# Designing a minibinder against a Caldilineaceae response regulator

The target is a response regulator transcription factor from Caldilineaceae.

Target sequence: MASQTILVIEDEASTSKLLSHILRREGYQVHTARTGPEGLRLAHEVQPDLIILDIVLPGMDGYEVCRYLRADPDTEKVPILMLTAMGRPADQRVGFEMGADDYITKPFVLADLLNRIRSIFFFSNSSIF

Starting binder sequence: SPEEEEKEAKIYRFIDLAYEYEKRAPDSDAAKRFAVINLAIEKFDSEQLSDLIDEAEEYLAKL

Backbone model:
């Protein structure tokens, strides 16, 4: 079976290394971007099956990235999992308005993150309704 | 460099140990602390990483 591709848009080095390592260990193909514009470019080039997107990015923040992804026919259907700061319910509402599919708060337990990702892929593959 | 490669290997070792512990005890105080450590993992030096690895191994051994 072909492995699924995940694009991680995250400027913080520890978080980017953590995510890329564990996701690759789980068998995903992983690409990383450290800015919003780089993330948008890679979303087109790579055509990932999932985007993990930190809200906090230099310059163009994650909400803006999410809005651009949803406005572009080439990327509008790609599932988006947002990374958000702990205890920010208003941030979650804004993200859903911009088209995010789910959220996880930092700090996150890796097992919870991976379960969330597997659920996203399961529903994407099971959308036969 | 050999030193950077060693540090890098310790980072991945700790992440892997934390994940194995989290699968078995996701709601524990230790899993939550490992989650915080993971987000700052690049900030630890090689000796600190060795101590963290030893701690994670001890927690796993107790499960």
């Amino acid at each position: 079976m072909a492995s699924q591709t995940i694009l991680v848009i995250e400027d913080e080095a520890s978080t980017s290394k953590l995510l890329s390592h564990i996701l690759r260990r789980e068998g995903y193909q992983v690409h990383t971007a450290r800015t919003g514009p780089e993330g948008l470019r890679l979303a087109h080039e790579v055509q990932p099956d999932l985007i993990i997107l930190d809200i906090v990015l230099p310059g163009m923040d994650g909400y803006e990235v999410c809005r651009y992804l949803r406005a572009d026919p080439d990327t509008e259907k790609v599932p988006i999992l947002m990374l958000t700061a702990m205890g920010r319910p208003a941030d979650q509402r804004v993200g859903f308005e911009m088209g995010a599919d789910d959220y996880i708060t930092k700090p996150f337990v890796l097992a919870d993150l991976l379960n969330r990702i597997r659920s996203i892929f399961f529903f994407s593959n099971s959308s036969i309704f | 460099s050999p030193e950077e490669e060693e540090k890098e290997a310790k980072i991945y070792r700790f992440i892997d140990l934390a994940y194995e512990y989290e699968k078995r005890a996701p709601d524990s105080d230790a899993a939550k602390r490992f989650a915080v450590i993971n987000l700052a993992i690049e900030k630890f030096d090689s000796e600190q990483l060795s101590d963290l690895i030893d701690e994670a191994e001890e927690y796993l051994a107790k499960l």

Every structure and change in binding described here is computed, not measured.

## The central faces of binder helices 1 and 2

Q: If we mutate binder Tyr19 to Leu and Asn38 to Asp, what happens to binding?

A: Predicted binding decreases sharply relative to the template, the best design so far. Tyr19, on helix 1, lies against target Ile22, Glu26, Leu110 and Leu114, while Asn38, on helix 2, meets target Leu18. The variant has no reliable pose, perhaps because it shrinks a hydrophobic contact and puts a charge beside a leucine. The starting design remains the template.

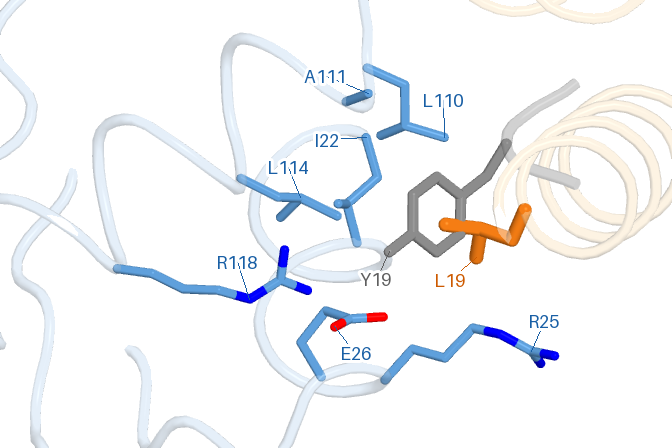
Tyr19 to Leu, with the old side chain gray, the new one orange and target residues, including Ile22, Leu110 and Leu114, blue. Only one of the repeated predictions is pictured each time, with dashes for its possible hydrogen bonds; the description keeps to bonds found in a majority of the models.

Q: Do Asp16 to Trp and Val36 to Met make the association less stable?

A: Yes, the modelled association is much less stable. Asp16 forms a hydrogen bond with target His21 and a salt bridge with target Arg25, and Val36 touches target Pro107. Tryptophan cannot supply that salt bridge, though the variant's placement is too uncertain to show its contacts.

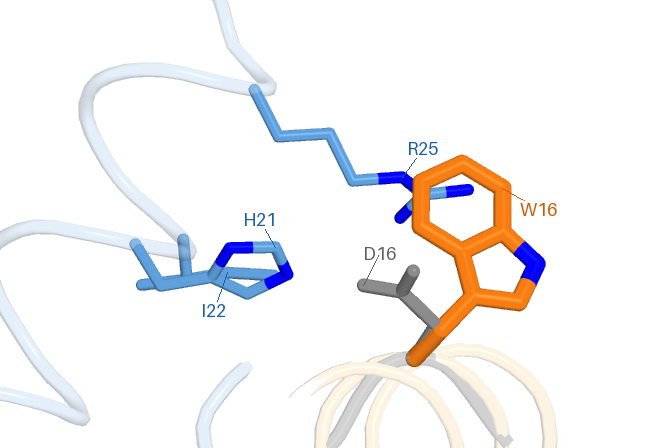
Asp16 to Trp, laid onto the template's pose, near target His21, Ile22 and Arg25.

Q: How does predicted affinity change with Glu22 to Phe and Glu42 to Asp?

A: Predicted affinity falls steeply, and no dependable pose emerges. Glu22 hydrogen-bonds to the backbone of target Leu110, which a phenylalanine side chain cannot do. Glu42 rests on target Ala13, Ser14 and Lys17, pairing with the lysine's charge, and the shorter aspartate may cover this patch poorly.

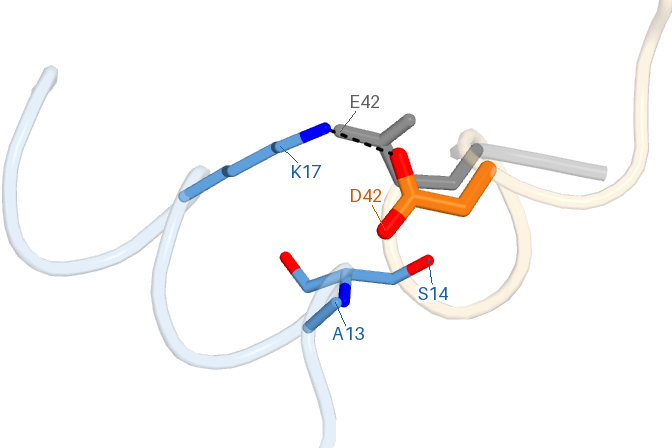
Glu42 to Asp beside target Ala13, Ser14 and Lys17.

Q: Say we mutate Tyr12 to Asn and Glu22 to Gln. Gain, loss or no real change?

A: A predicted gain, and this variant becomes the template. Where Tyr12 only leans on target Lys17 and His21, Asn12 hydrogen-bonds to both. Gln22 keeps the contact with target Val109 and the bond to the target's Leu110 backbone. The new bonds may outweigh the loss of Glu42's salt bridge, though neither mutation is tested alone.

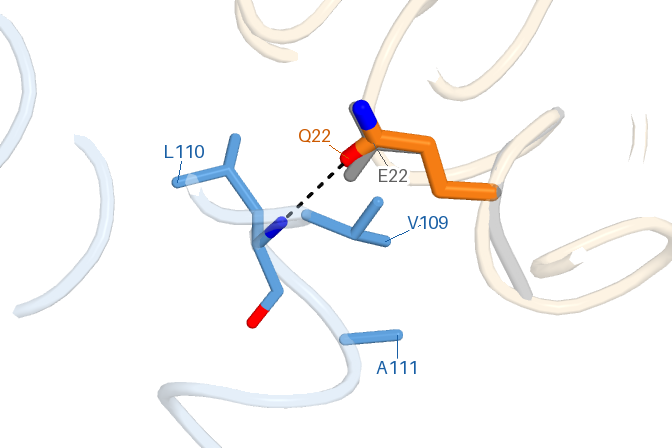
Glu22 to Gln beside target Val109, Leu110 and Ala111.

Q: Briefly, what do Tyr19 to Phe and Pro26 to Leu do to binding?

A: They severely impair predicted binding, leaving the pose uncertain. In this template Tyr19 also hydrogen-bonds to target Arg118, and phenylalanine lacks the necessary hydroxyl. Pro26 only grazes target Val109, but replacing it could unsettle the binder's loop.

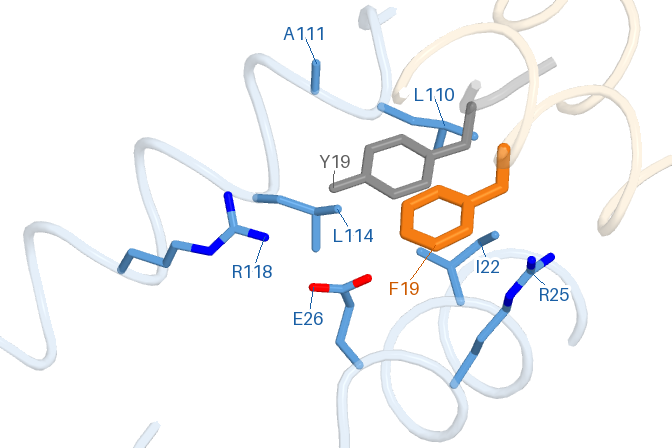
Tyr19 to Phe among target residues including Ile22, Leu114 and Arg118.

Q: What happens to binding if we introduce Ala35 to Phe and Leu39 to Tyr?

A: Predicted binding decreases greatly. Ala35 sits against target Pro107 and Val109, and Leu39 against target Thr15 and Lys106 through Phe108. The variant cannot be placed reliably, possibly because two aromatic rings crowd this target loop.

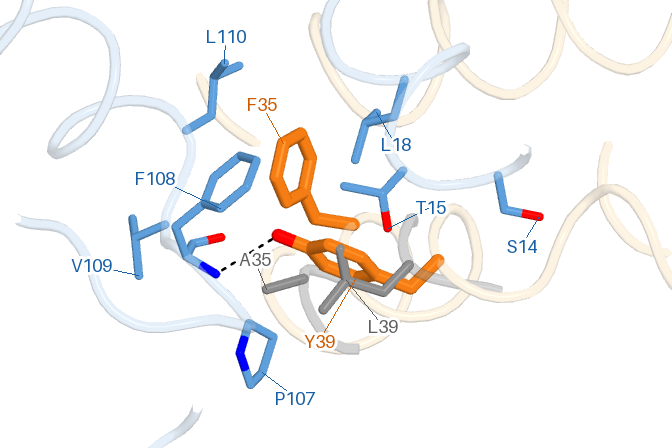
Leu39 to Tyr and Ala35 to Phe near target Thr15, Pro107, Phe108 and Val109.

Q: Do Asn12 to Val and Leu39 to Ala destabilize the association?

A: Yes, it is predicted to be less stable. Val12 still touches target His21 but loses both hydrogen bonds. Ala39 gives up leucine's packing and merely brushes target Glu12, Ser14 and Pro107. Elsewhere, binder Tyr19 and Ala35 gain contacts, but binder Lys23 nears the like-charged target Arg25.

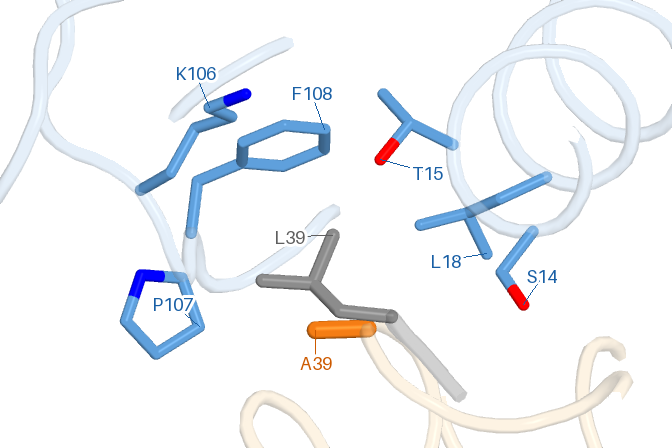
Leu39 to Ala near target Thr15, Lys106, Pro107 and Phe108.

Q: What change in predicted affinity follows Asn12 to Asp and Asn38 to Leu?

A: Predicted affinity falls. Asp12 keeps the bond to target His21 and forms a salt bridge with target Lys17, while Leu38 reaches target Leu110 as well as Leu18. These seemingly favorable contacts do not explain the loss, although binder Lys23 again approaches target Arg25.

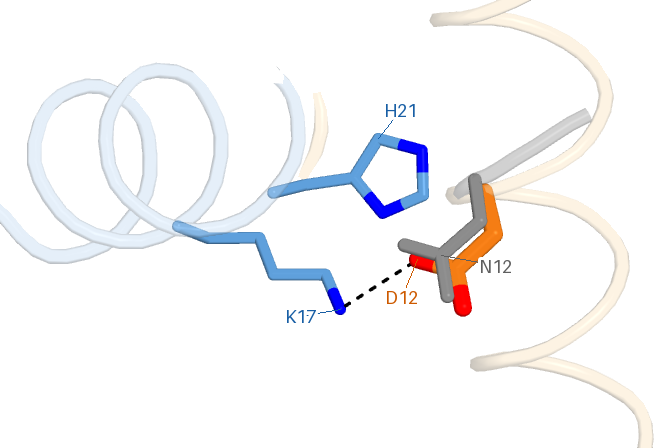
Asn12 to Asp beside target Lys17 and His21.

Q: Suppose the binder carries Ile15 to Lys and Asn38 to Met. Gain, loss or neither?

A: A large predicted loss, with no trustworthy pose. Ile15 nestles among target Leu18, His21 and Ile22, and Asn38 shares the same leucine. Burying a charge on this largely nonpolar patch is probably costly, and methionine may contribute too.

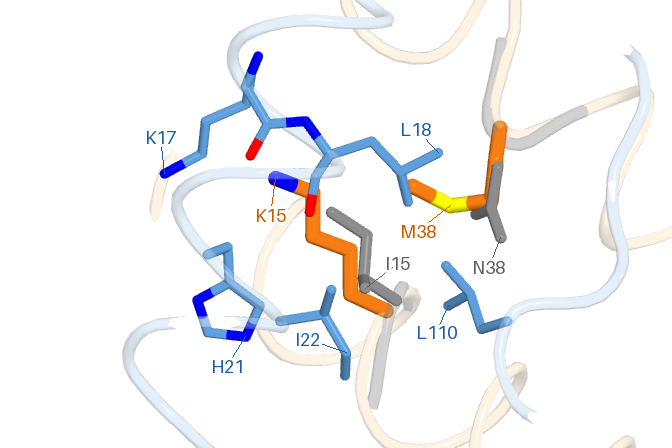
Ile15 to Lys and Asn38 to Met, laid onto the template's pose, near target Leu18, His21 and Ile22.

## Along the target helix from Ser14 to Arg25

Q: In short, how do Ala40 to Asn and Ile41 to Ala affect binding?

A: They have no real predicted effect, so the template stays. Position 40 hardly reaches target Ser14 either way, and Ala41 loses isoleucine's packing and backbone hydrogen bond there. Target Lys17 loses its contact with binder Ile11 and its bond to Asn12, but regains the salt bridge with binder Glu42, which may compensate.

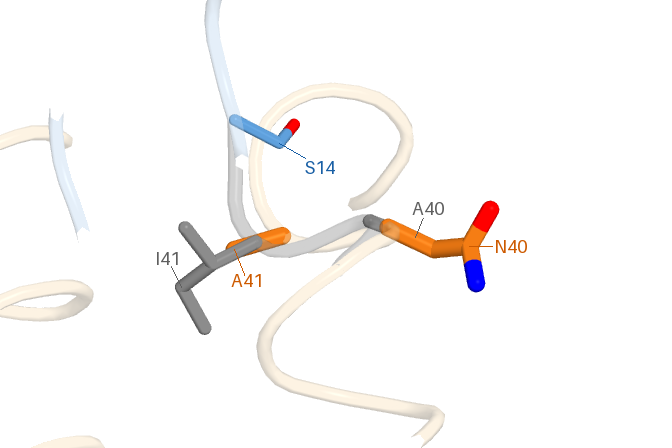
Ile41 to Ala and Ala40 to Asn beside target Ser14.

Q: If we introduce Leu39 to Ser and Lys62 to Ala, what happens to binding?

A: Predicted binding increases, and both mutations join the template. Ser39 trades leucine's packing for glancing contact with target Glu12, Ser14 and Pro107, and binder Val36 also leaves that proline. Position 62, on helix 3, has no steady target contact before or after. The contacts do not explain the gain, but Leu39 is evidently dispensable.

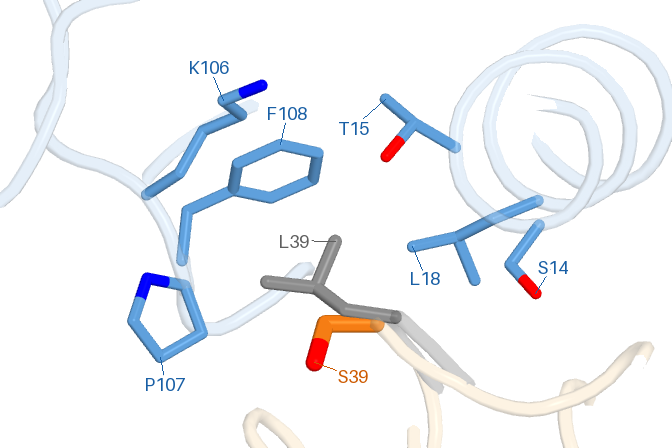
Leu39 to Ser near target Ser14, Thr15, Pro107 and Phe108.

Q: Do Glu8 to Arg and Ile15 to Leu make the complex less stable?

A: Yes, computed stability drops greatly, and the pose is unresolved. Glu8 forms a salt bridge with target Lys17, which arginine would be expected to repel. Leucine keeps position 15 hydrophobic, but its different branching may fit target Leu18, His21 and Ile22 less well.

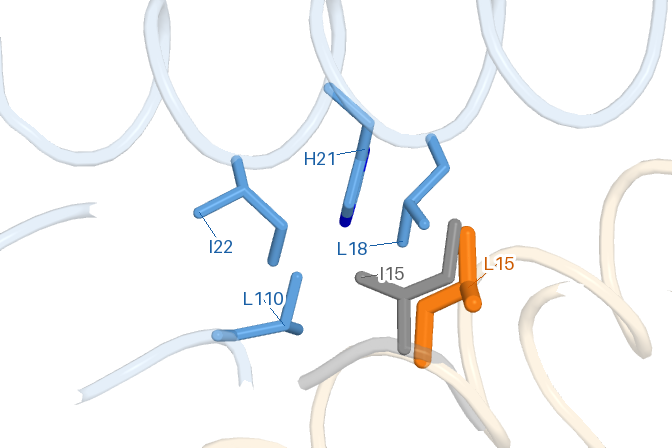
Ile15 to Leu near target Leu18, His21, Ile22 and Leu110.

Q: How does predicted affinity respond to Asp16 to Ser and Ile41 to Met?

A: Predicted affinity falls sharply, with no convincing placement. Serine, like tryptophan earlier, removes the charge that pairs with target Arg25, suggesting that Asp16 matters. Methionine might also disturb Ile41's hold on target Ser14.

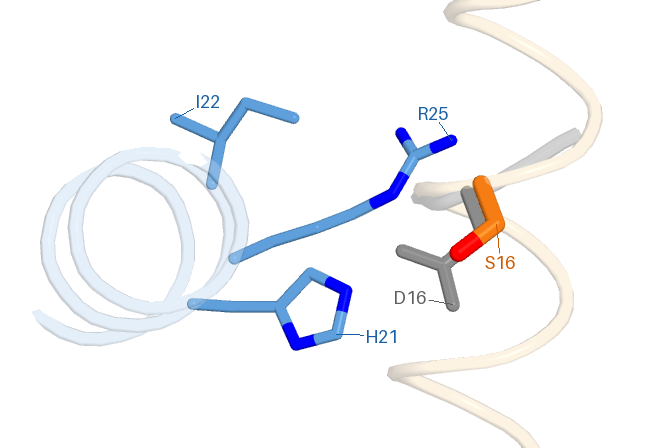
Asp16 to Ser beside target His21, Ile22 and Arg25.

Q: Say we mutate Asn12 to Tyr and Ile37 to Leu. Gain, loss or no real change?

A: A predicted loss. Tyrosine touches target Lys17 and His21 without asparagine's hydrogen bonds, while position 37 makes no lasting target contact in either form. Binder Tyr19 and Glu42 gain polar contacts, but binder Lys23 nears target Arg25. The missing bonds at position 12 are a plausible cause.

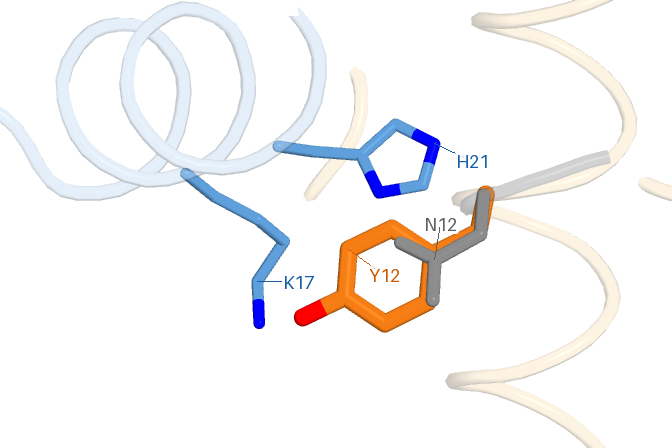
Asn12 to Tyr beside target Lys17 and His21.

Q: Briefly, what do Ile11 to Ser and Glu42 to Leu do to binding?

A: They improve predicted binding and are carried into the template. Ser11 largely gives up isoleucine's contact with target Lys17. Leu42, like glutamate, covers target Ala13, Ser14 and Lys17 and keeps the backbone hydrogen bond to that serine. With Glu42's salt bridge already absent, an uncharged side chain may fill this spot at a lower cost in shed water.

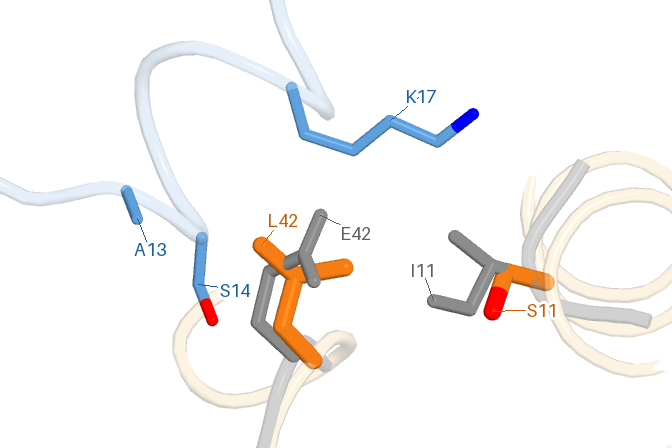
Glu42 to Leu and Ile11 to Ser near target Ala13, Ser14 and Lys17.

Q: What happens to binding with Ile41 to Tyr and Leu42 to Trp?

A: Predicted binding decreases steeply. Both rings touch target Ser14, but both backbone hydrogen bonds to it vanish, and Trp42 exchanges target Ala13 and Lys17 for Glu12. Binder Asn12 loses its hydrogen bonds too, suggesting that the added bulk shifts the binder.

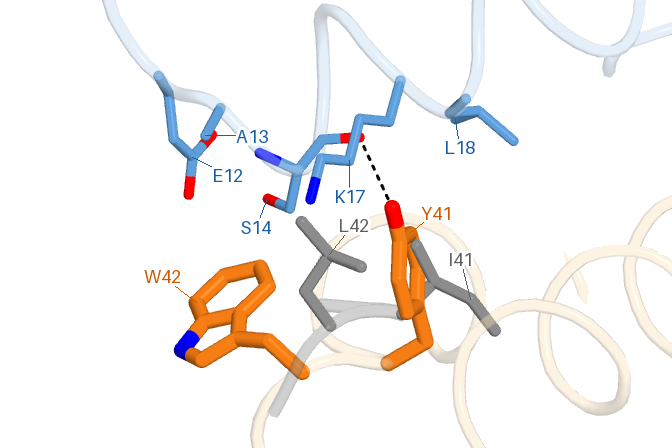
Leu42 to Trp and Ile41 to Tyr near target Glu12, Ala13, Ser14 and Lys17.

## The margins of the interface

Q: Do Ala31 to Tyr and Lys43 to Ser make the association less stable?

A: Yes, the modelled association is far less stable. Tyr31 presses on target Val109, which alanine only skims, and position 43 stays at the fringe of target Ser14. These small contact changes do not account for so large a loss.

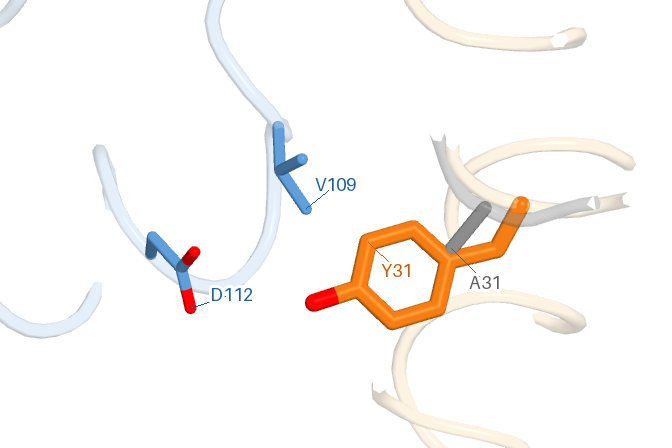
Ala31 to Tyr beside target Val109 and Asp112.

Q: How does predicted affinity change with Ala40 to Lys and Asp54 to Ala?

A: Predicted affinity holds about steady, and the template is unchanged. Lys40, like alanine, scarcely meets target Ser14, and position 54 on helix 3 has no steady target contact either way.

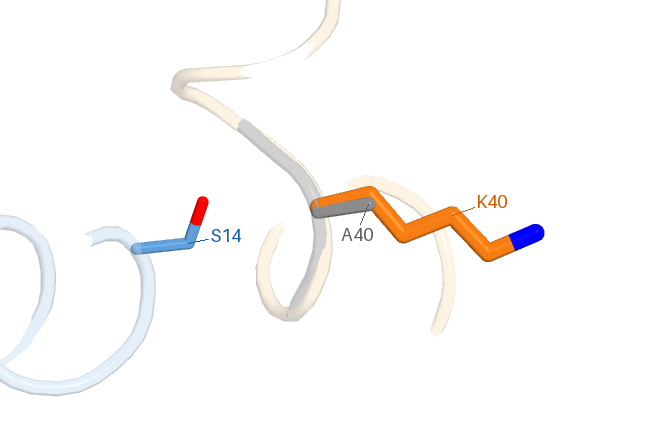
Ala40 to Lys beside target Ser14.

Q: Suppose we combine Asn12 to Tyr with Ala31 to Val. Gain, loss or neither?

A: A large predicted loss. Tyr12 again forfeits the hydrogen bonds to target Lys17 and His21. Val31 makes firmer contact with target Val109, while binder Ile15 loses touch with target Ile22. Both enlargements of Ala31 accompany large losses, hinting that room there is limited.

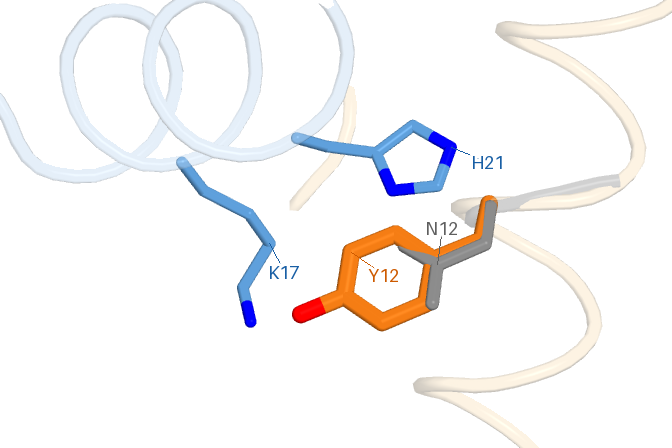
Asn12 to Tyr facing target Lys17 and His21.

## The whole interface

The best design overall carries Ile11 to Ser, Tyr12 to Asn, Glu22 to Gln, Leu39 to Ser, Glu42 to Leu and Lys62 to Ala. It is predicted to bind far better than the starting design, with a confidently modelled interface.

Final binder sequence: SPEEEEKEAKSNRFIDLAYEYQKRAPDSDAAKRFAVINSAILKFDSEQLSDLIDEAEEYLAAL

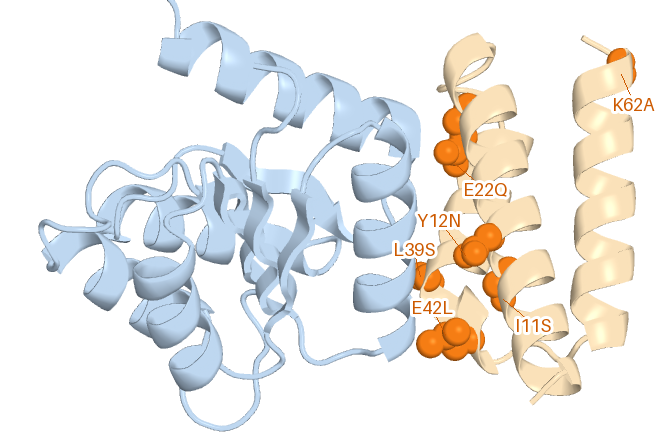
The final complex, with the target pale blue, the binder pale orange and side chains that differ from the start as orange spheres.

Because the mutations come in pairs, preferences at single positions are inferences. On binder helix 1, the predictions favor a hydrophobic center of Ile15 and Tyr19 over target Leu18, Ile22, Leu110 and Leu114. Around it they favor polar partners: Glu8 for target Lys17, Asn12 for target Lys17 and His21, acidic Asp16 and Glu20 (the latter never varied) for target Arg25, and Gln22 for the backbone of target Leu110.

On binder helix 2, they favor small residues at 31, 35 and 39 beside the target's Pro107 to Val109 loop, Asn38 against target Leu18, and medium-sized aliphatic residues at 41 and 42 over target Ser14. Position 40 appears tolerant. They argue against a positive charge at 8 or 15, removing the acid at 16, giving up the hydrogen bonds at 12 or 22, even conservative swaps at 15 or 19, and aromatic bulk on the target-facing side of helix 2.